# Side-chain changes in a nanobody against a 4Fe-4S dicluster protein

The target was a 4Fe-4S dicluster domain-containing protein from a Candidatus Fraserbacteria bacterium, and the sequence used may represent only one of its domains. Its binding site combined helical surface with neighbouring loops and strands. The binder was a 123-residue nanobody (VHH), and both chains are numbered sequentially.

Target sequence: MERYPQGDWALVLESHRCKGCELCVESCPRQVLALNERDKVVIVKLEDCIFCGLCELRCPDFAIWLEKPVVLAEVAR

Starting nanobody: QVQLQESGGGLVQAGGSLRLSCAASGQTLSDYFIGWFRQAPGKEREFVALIFWSEGETYYADSVQGRFTISRDNAETTVYLQMNSLKPEDTAVYYCAAWRLDPEYGGLYELYWGQGTQVTVSS

Computed backbone of the complex, before any changes:
Amino acid sequence: MERYPQGDWALVLESHRCKGCELCVESCPRQVLALNERDKVVIVKLEDCIFCGLCELRCPDFAIWLEKPVVLAEVAR
Amino acid sequence: QVQLQESGGGLVQAGGSLRLSCAASGQTLSDYFIGWFRQAPGKEREFVALIFWSEGETYYADSVQGRFTISRDNAETTVYLQMNSLKPEDTAVYYCAAWRLDPEYGGLYELYWGQGTQVTVSS
Repeated sequence: MERYPQGDWALVLESHRCKGCELCVESCPRQVLALNERDKVVIVKLEDCIFCGLCELRCPDFAIWLEKPVVLAEVAR
Repeated sequence: QVQLQESGGGLVQAGGSLRLSCAASGQTLSDYFIGWFRQAPGKEREFVALIFWSEGETYYADSVQGRFTISRDNAETTVYLQMNSLKPEDTAVYYCAAWRLDPEYGGLYELYWGQGTQVTVSS
């Protein structure tokens, strides 16, 4: 599992769950995602991500989602 | 619960225009993304345009950039898709969707779809 934080959010990949359907890649409005040579989702332009959640919405295998890493680390707040 | 009702689909000649509407009901949309998707026969459903309701920011798929405009009407909780310079390849069922993320933990929290409206562009 890999976490890619930016701002108040993180984009999270669990690449072993990815089956290469490309739904997240095709849906991303900012072309943040691509498939690698093993047909697994990777992040290619994290800086362009608007954290809209379309990738999580489209992924049938739960291989990509969004988190709030700083808030989670603080637990209680 | 959010309920979505699309309208405005129909038959139009290439180069023409149509305006789709997505009326939302059930609750306020302040934290929602609202978007349009389309699906042609034998193809995957694809992203068309989205708006973040509270900020009004808009984003478009490359294939429609410059031709389509998404907008909102706060008073009626309605999102519009103005489609100009229509091409036969724009023919599809157009779906409205509304979703939001969990503000505390992140991730997709709620997702709602409309029933779809047919757009047919003849040459």

Every structure and outcome here was computed, and none was measured in the laboratory.

In the starting complex, the nanobody's framework residues F37 and F47 covered target L54, while Y59 in CDR2 lay against target R30 and I50. CDR3 reached target W9, L57 and L66 and hydrogen-bonded to C52, E56 and K68. Each variant was compared with the parent sequence, meaning the best design up to that point. All changes refer to the nanobody.

## 1. Y105Q

Y105Q left predicted affinity about the same. The CDR3 tyrosine had only grazed target E67 and K68, so removing its ring probably cost little. Q105 formed a backbone hydrogen bond with K68, and binder D62 gained one to target Q31, but neither brought a net benefit. The change was not kept.

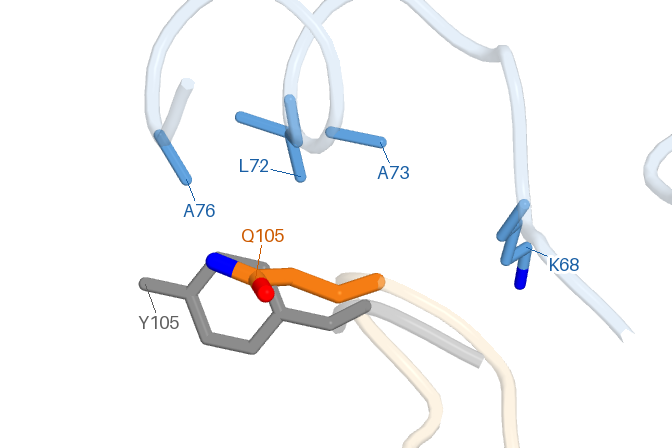
Y105Q near target K68 and L72, with the old side chain gray, the new one orange and target residues blue. Only one of the repeated predictions is pictured each time, with dashes for its possible hydrogen bonds; a bond that most other predictions lack is treated as absent in the text.

## 2. G107W+L108I

With G107W+L108I, predicted affinity rose. Both CDR3 positions kept their backbone hydrogen bonds, 107 to target L66 and 108 to target E56, and isoleucine covered E56 and L57 as leucine had. The tryptophan added contact with target E67, while binder E44 and L50 reached target L23 and L54, respectively. The broad indole ring was a plausible source of the gain, although it was not tested alone. Both changes entered the parent sequence.

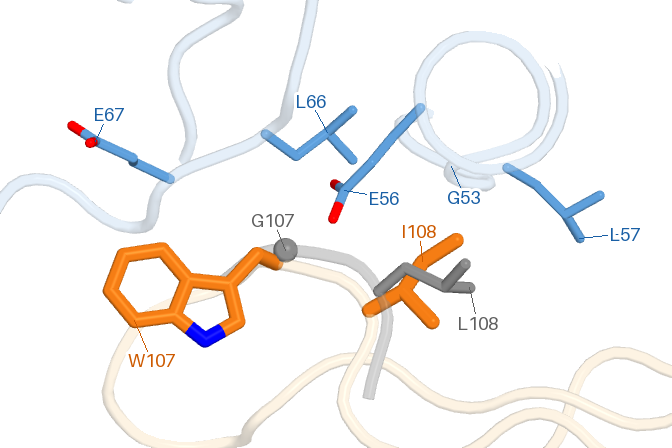
G107W+L108I beside target E56, L57, L66 and E67.

## 3. F33N

F33N made no appreciable difference to predicted affinity. In CDR1, a ring resting on target C52 gave way to an amide that hydrogen-bonded to its backbone. Binder F52 also came against C52, while binder L50 lost target L54. These exchanges apparently balanced, and the parent sequence was retained.

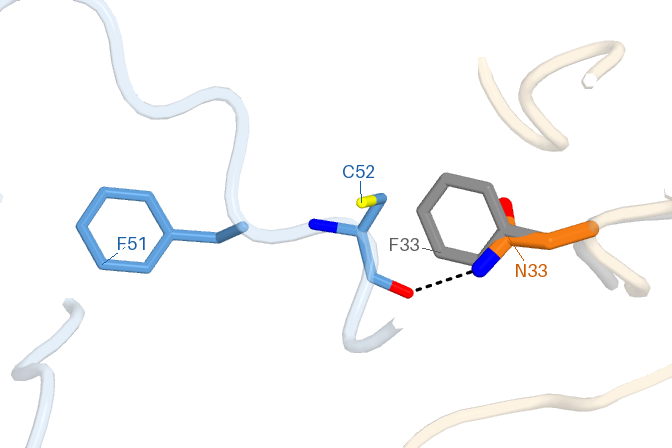
F33N next to target F51 and C52.

## 4. G106Q+I108L

G106Q+I108L lowered predicted affinity sharply, and the variant could not be placed reliably on the target. In the parent sequence, G106 of CDR3 skimmed target W9, L66, E67 and K68. Because leucine at 108 had already been accommodated against target E56 and L57, the loss of glycine was the likelier cause. Both changes were discarded.

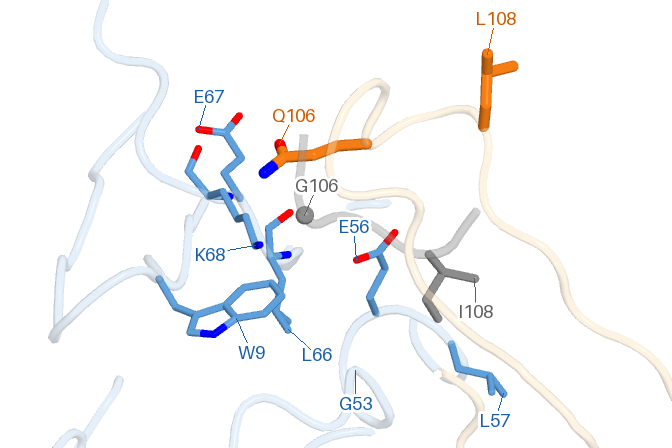
G106Q+I108L laid onto the earlier design's pose, near target W9, E56, L57 and L66.

## 5. L50Y+L101V

Predicted affinity fell steeply with L50Y+L101V, leaving no dependable binding pose. L50 in CDR2 had touched target C52 and L54, and L101 in CDR3 had touched target W9. Tyrosine may have been too bulky or valine too short, but this rejected pair could not separate those explanations.

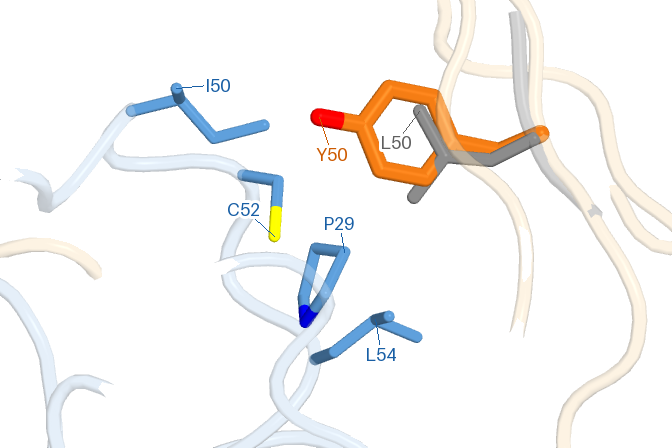
L50Y laid onto the earlier design's pose, among target P29, I50, C52 and L54.

## 6. E104Y+L111A

The CDR3 changes E104Y+L111A raised predicted affinity. E104 had scarcely reached target K68, whereas the tyrosine lay against target V71 and V75, nonpolar partners well suited to a ring. Binder Y105 also gained target L72, while alanine at 111 gave up most of leucine's contact with target L57. The new hydrophobic patch may have outweighed that loss, and both changes were carried forward.

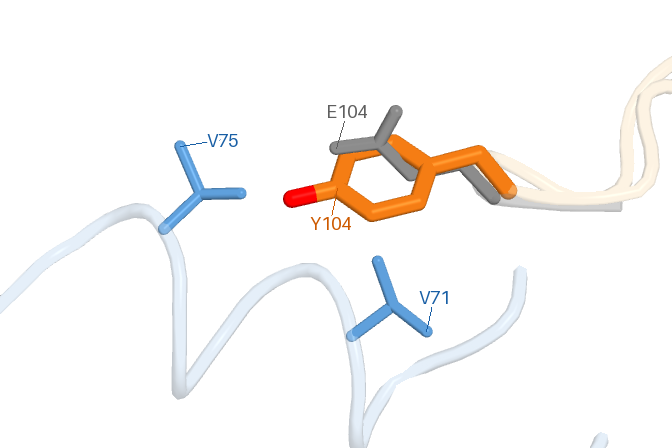
E104Y against target V71 and V75.

## 7. L50E+Y104D

L50E+Y104D caused a large fall in predicted affinity, and no trustworthy complex emerged. The changes put carboxylates where binder L50 had met target C52 and binder Y104 had met target V71 and V75. Shielding a charge from water against nonpolar groups is costly, so either could have contributed. Neither was kept.

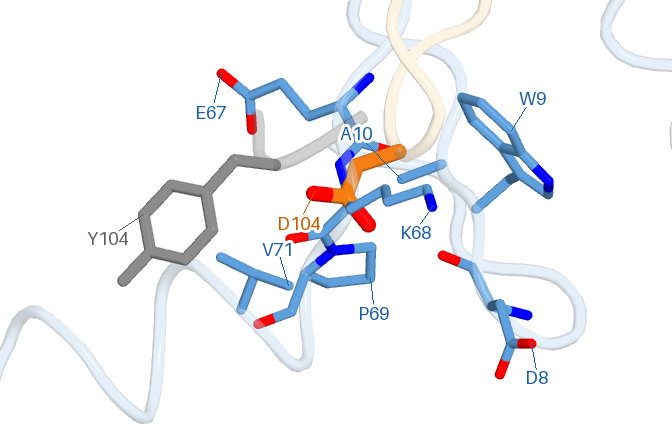
Y104D laid onto the earlier design's pose, near target D8, E67, K68 and V71.

## 8. F33G+Y105W

For F33G+Y105W, predicted affinity fell. Glycine at 33 lost the contact with target C52, although binder F52 picked one up. W105 reproduced the tyrosine's backbone bond to target K68 and its contact with L72. The emptied position 33 was thus the more visible defect, though not an isolated one. The parent sequence stood.

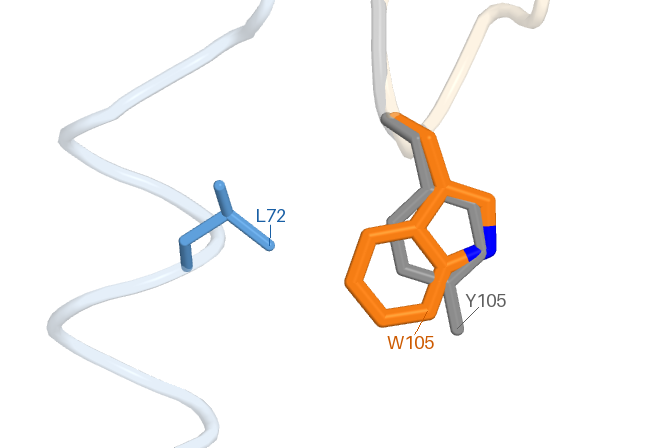
Y105W beside target L72.

## 9. L101H+G106H

Introducing L101H+G106H reduced predicted affinity greatly. H101 still touched target W9 and L66 and added G53, while H106 met target W65. However, binder P103 and Y105 lost their backbone bonds to target K68, and Y105 left target L72. The histidines seemed to gain local contacts by displacing the intervening loop, and were rejected.

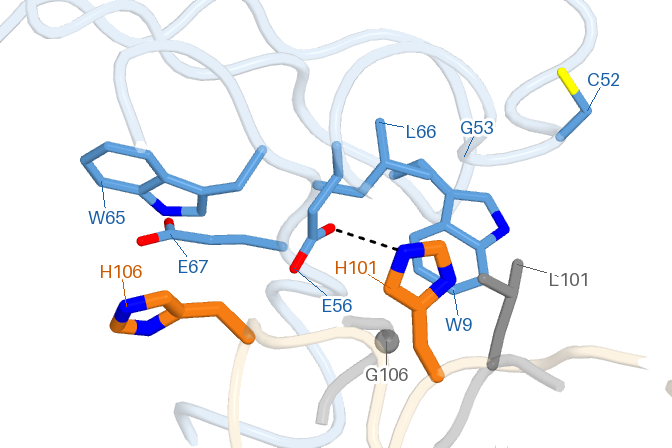
L101H+G106H among target W9, G53, W65 and L66.

## 10. Y59R+W107M

Y59R+W107M sent predicted affinity far down, with the binder's placement left uncertain. Binder Y59 had covered target P29, R30 and I50, and binder W107 had covered target E67. The pair removed both aromatic surfaces and may have set a positive charge beside R30. Their separate costs were unresolved, and both rings were retained.

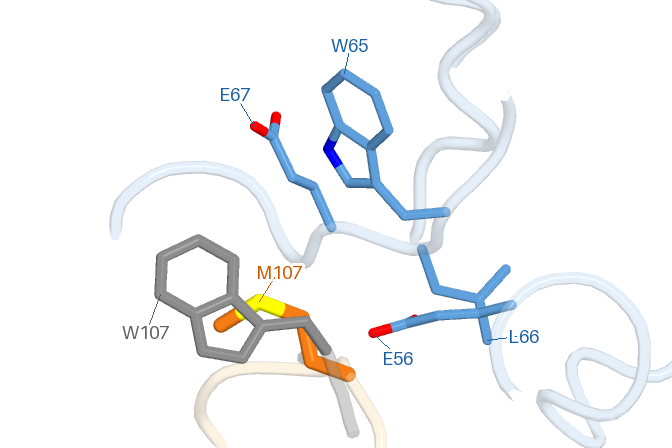
W107M near target E56, W65, L66 and E67.

## 11. E55Y+Y104E

Predicted affinity fell with E55Y+Y104E. Position 55 in CDR2 made no lasting target contact with either side chain. Restoring glutamate at 104 gave up target V71 and V75, and binder Y105 lost target L72. This supported a role for Y104 in the gain of variant 6, without excluding an indirect effect at 55. The pair was dropped.

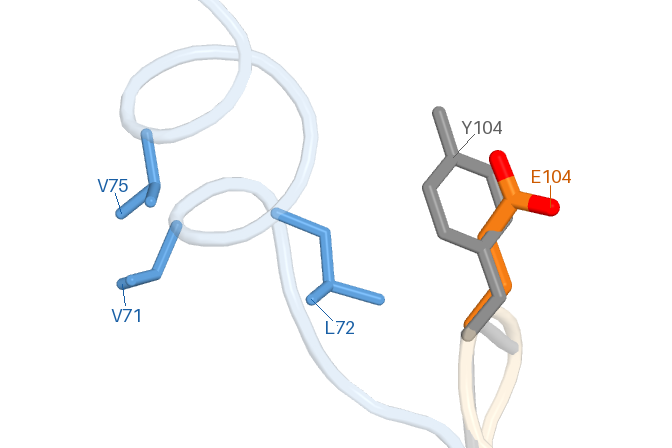
Y104E near target V71, L72 and V75.

## 12. L50Y

L50Y alone produced a steep fall in predicted affinity. The tyrosine kept the contact with target C52 and added L54, while binder F37 gained target R58, so the contacts did not explain the loss. A rigid, hydroxyl-bearing ring may have fitted this spot poorly, which could also account for variant 5. Leucine stayed.

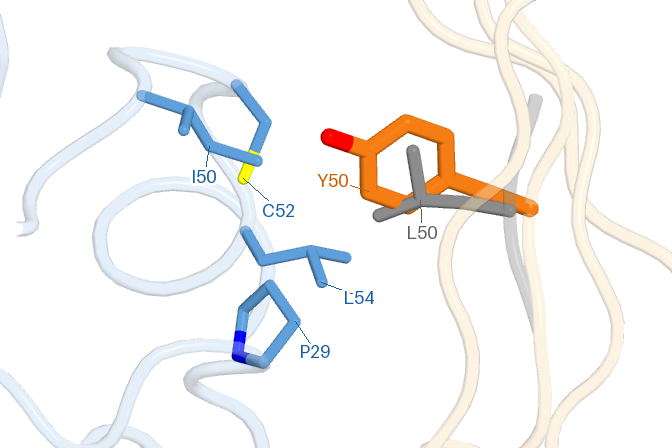
L50Y among target P29, I50, C52 and L54.

## 13. F33N+Y109D

F33N+Y109D increased predicted affinity. As in variant 3, N33 hydrogen-bonded to the backbone of target C52, and binder F52 came against the same residue. Position 109 in CDR3 had no persistent target contact before or after. Since F33N had been neutral in an earlier background, D109 may have helped indirectly, but the contacts did not show how. Both changes joined the parent sequence.

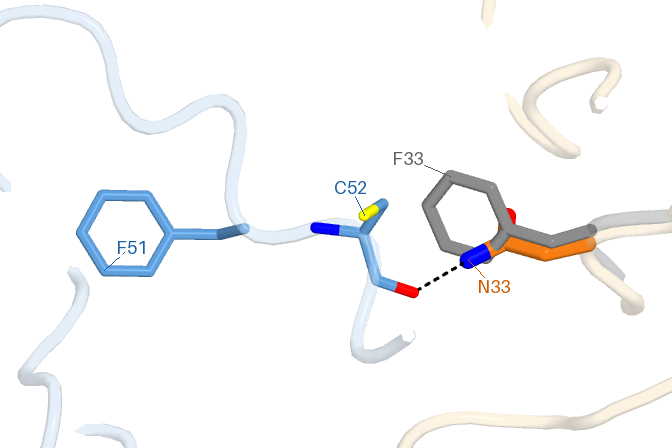
F33N beside target F51 and C52.

## 14. N33F+W107G

The double reversion N33F+W107G cut predicted affinity severely. F33 exchanged the hydrogen bond to target C52 for nonpolar contact, and binder F52 lost its hold there. G107 kept the backbone bond to target L66 but no longer covered E67. The earlier near-equivalence of the two residues at 33 pointed toward the missing tryptophan. Neither reversion was adopted.

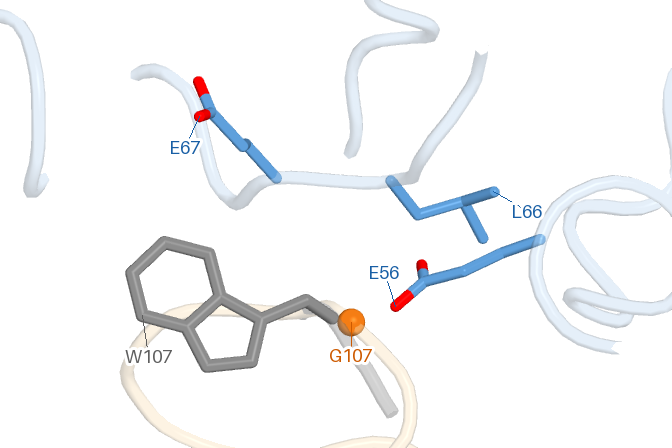
W107G near target E56, L66 and E67.

## 15. W107G+D109Y

With W107G+D109Y, predicted affinity dropped far below that of the parent sequence, which was retained. Contact with target E67 vanished again, while the backbone bond to target L66 survived. Y109 stayed clear of the target, and binder I108 gained target G53. The backbone bond at 107 seemed insufficient by itself, although losing D109 may also have mattered.

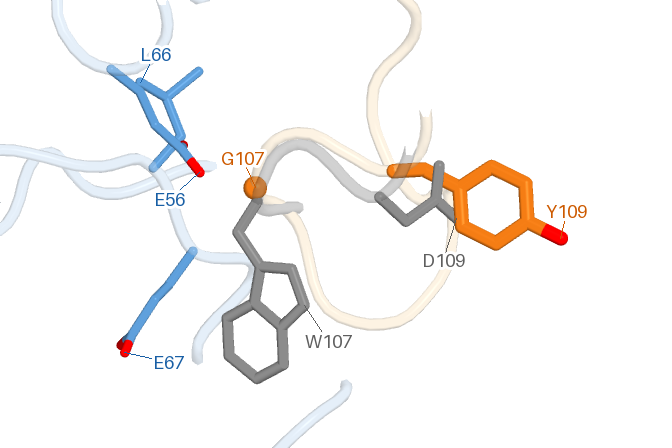
W107G+D109Y with target E56, L66 and E67.

## 16. W107G+I108V

W107G+I108V brought a large decline in predicted affinity and was discarded. Position 107 lost target E67, and the shorter V108 kept target E56 but traded L57 for G53. W107G had now accompanied steep losses with three different partners, which strongly suggested, without isolating it, that the tryptophan mattered.

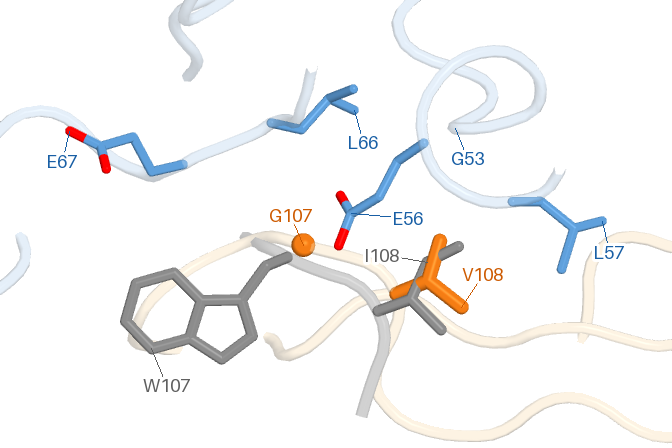
W107G+I108V near target G53, E56, L57, L66 and E67.

## 17. F52M

Predicted affinity rose with F52M. In CDR2, the phenylalanine had touched target I50 and C52, whereas methionine touched only C52. A flexible thioether may have settled against the cysteine more easily than a rigid ring, though the contacts alone did not explain the gain. M52 was carried forward.

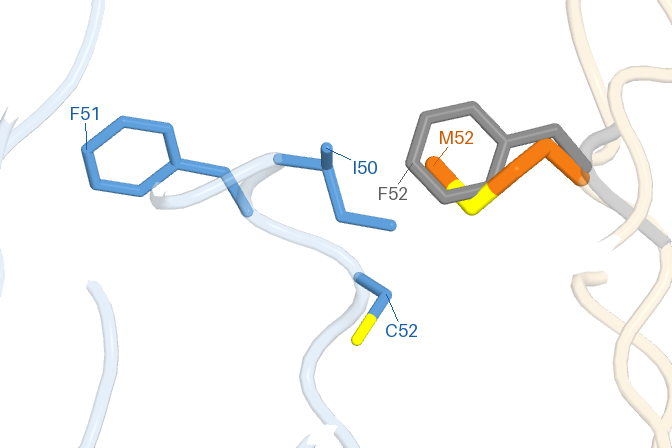
F52M beside target I50, F51 and C52.

## 18. W99F+G106M

Under W99F+G106M, predicted affinity fell markedly. F99 in CDR3 still covered target L54 and L57 but, lacking the indole NH, lost the hydrogen bond to the backbone of target C52. M106 pressed against target W9, L66, E67 and K68, while binder L101 lost W9 and binder W107 lost E67. The methionine appeared to crowd out its neighbours. Either defect could have been responsible, and both changes were rejected.

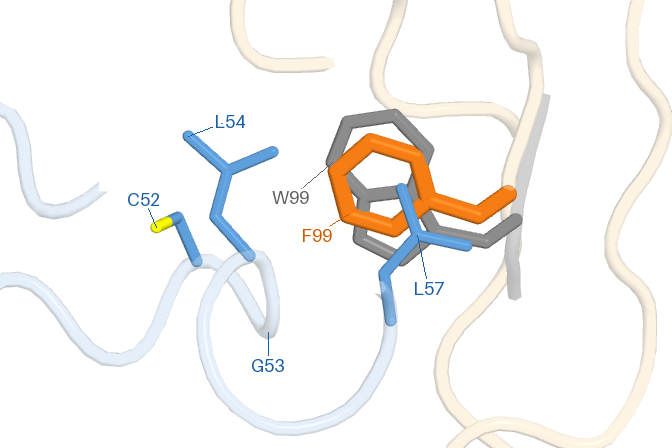
W99F among target C52, G53, L54 and L57.

## 19. Y105V+G106L

Y105V+G106L lowered predicted affinity by a wide margin. V105 lost the backbone bond to target K68. L106 took over contact with target E67, and binder W107 lost both that contact and its backbone bond to target L66. New contacts by binder L50 and L101 did not compensate for what looked like a displaced loop, so the parent sequence remained.

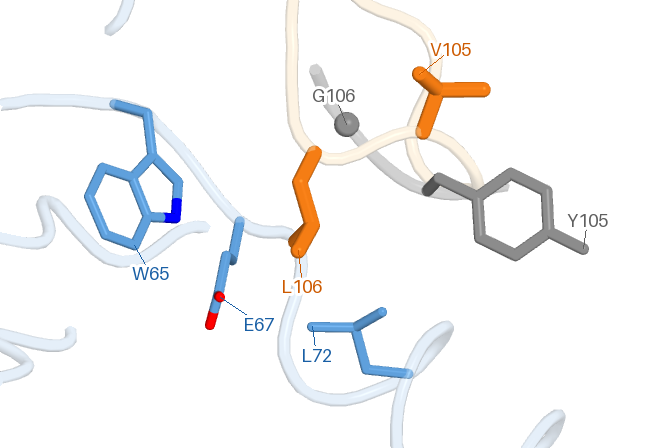
Y105V+G106L near target W65, E67 and L72, with the old binder laid onto the new pose.

## The resulting design

The best design was variant 17, which carried F33N+F52M+E104Y+G107W+L108I+Y109D+L111A. Its interface was modelled with confidence, and its predicted affinity was far above that of the starting nanobody.

Final nanobody: QVQLQESGGGLVQAGGSLRLSCAASGQTLSDYNIGWFRQAPGKEREFVALIMWSEGETYYADSVQGRFTISRDNAETTVYLQMNSLKPEDTAVYYCAAWRLDPYYGWIDEAYWGQGTQVTVSS

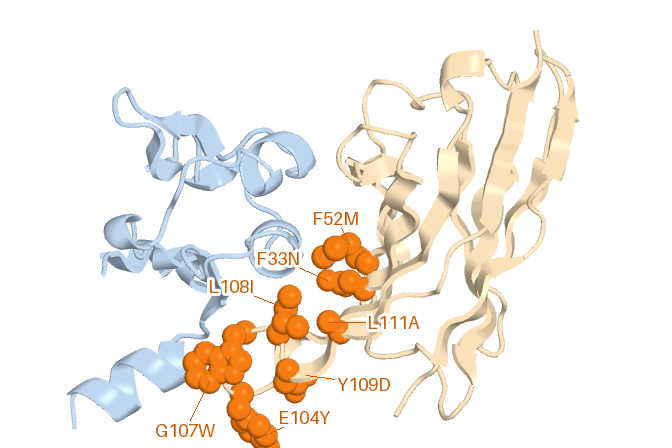
The final complex, with the target pale blue, the binder pale orange and side chains that differ from the start as orange spheres.

## What the target favored in a binder

The predictions favored a hydrophobic core edged by backbone hydrogen bonds. Binder F37, F47, Y59, W99, L101 and I108 covered target P29, I50, L54, L57, W9 and L66, although their individual importance was not isolated. Around target C52, the preferred set was leucine at binder position 50, flexible methionine at 52, and hydrogen-bonding side chains at 33 and 99.

In CDR3, the predictions favored backbone bonds from 105, 107 and 108 to target K68, L66 and E56, respectively, with tryptophan at 107 covering target E67. Tyrosine at 104 and aspartate at 109 each arrived with a gain, though neither was a prominent contact in the final complex.

The clearest change to avoid was tyrosine at 50. Every variant that replaced G106 or W107, or made 104 acidic again, also lost predicted affinity, though always alongside a second change. Added contacts did not rescue variants that broke the backbone bonds of CDR3.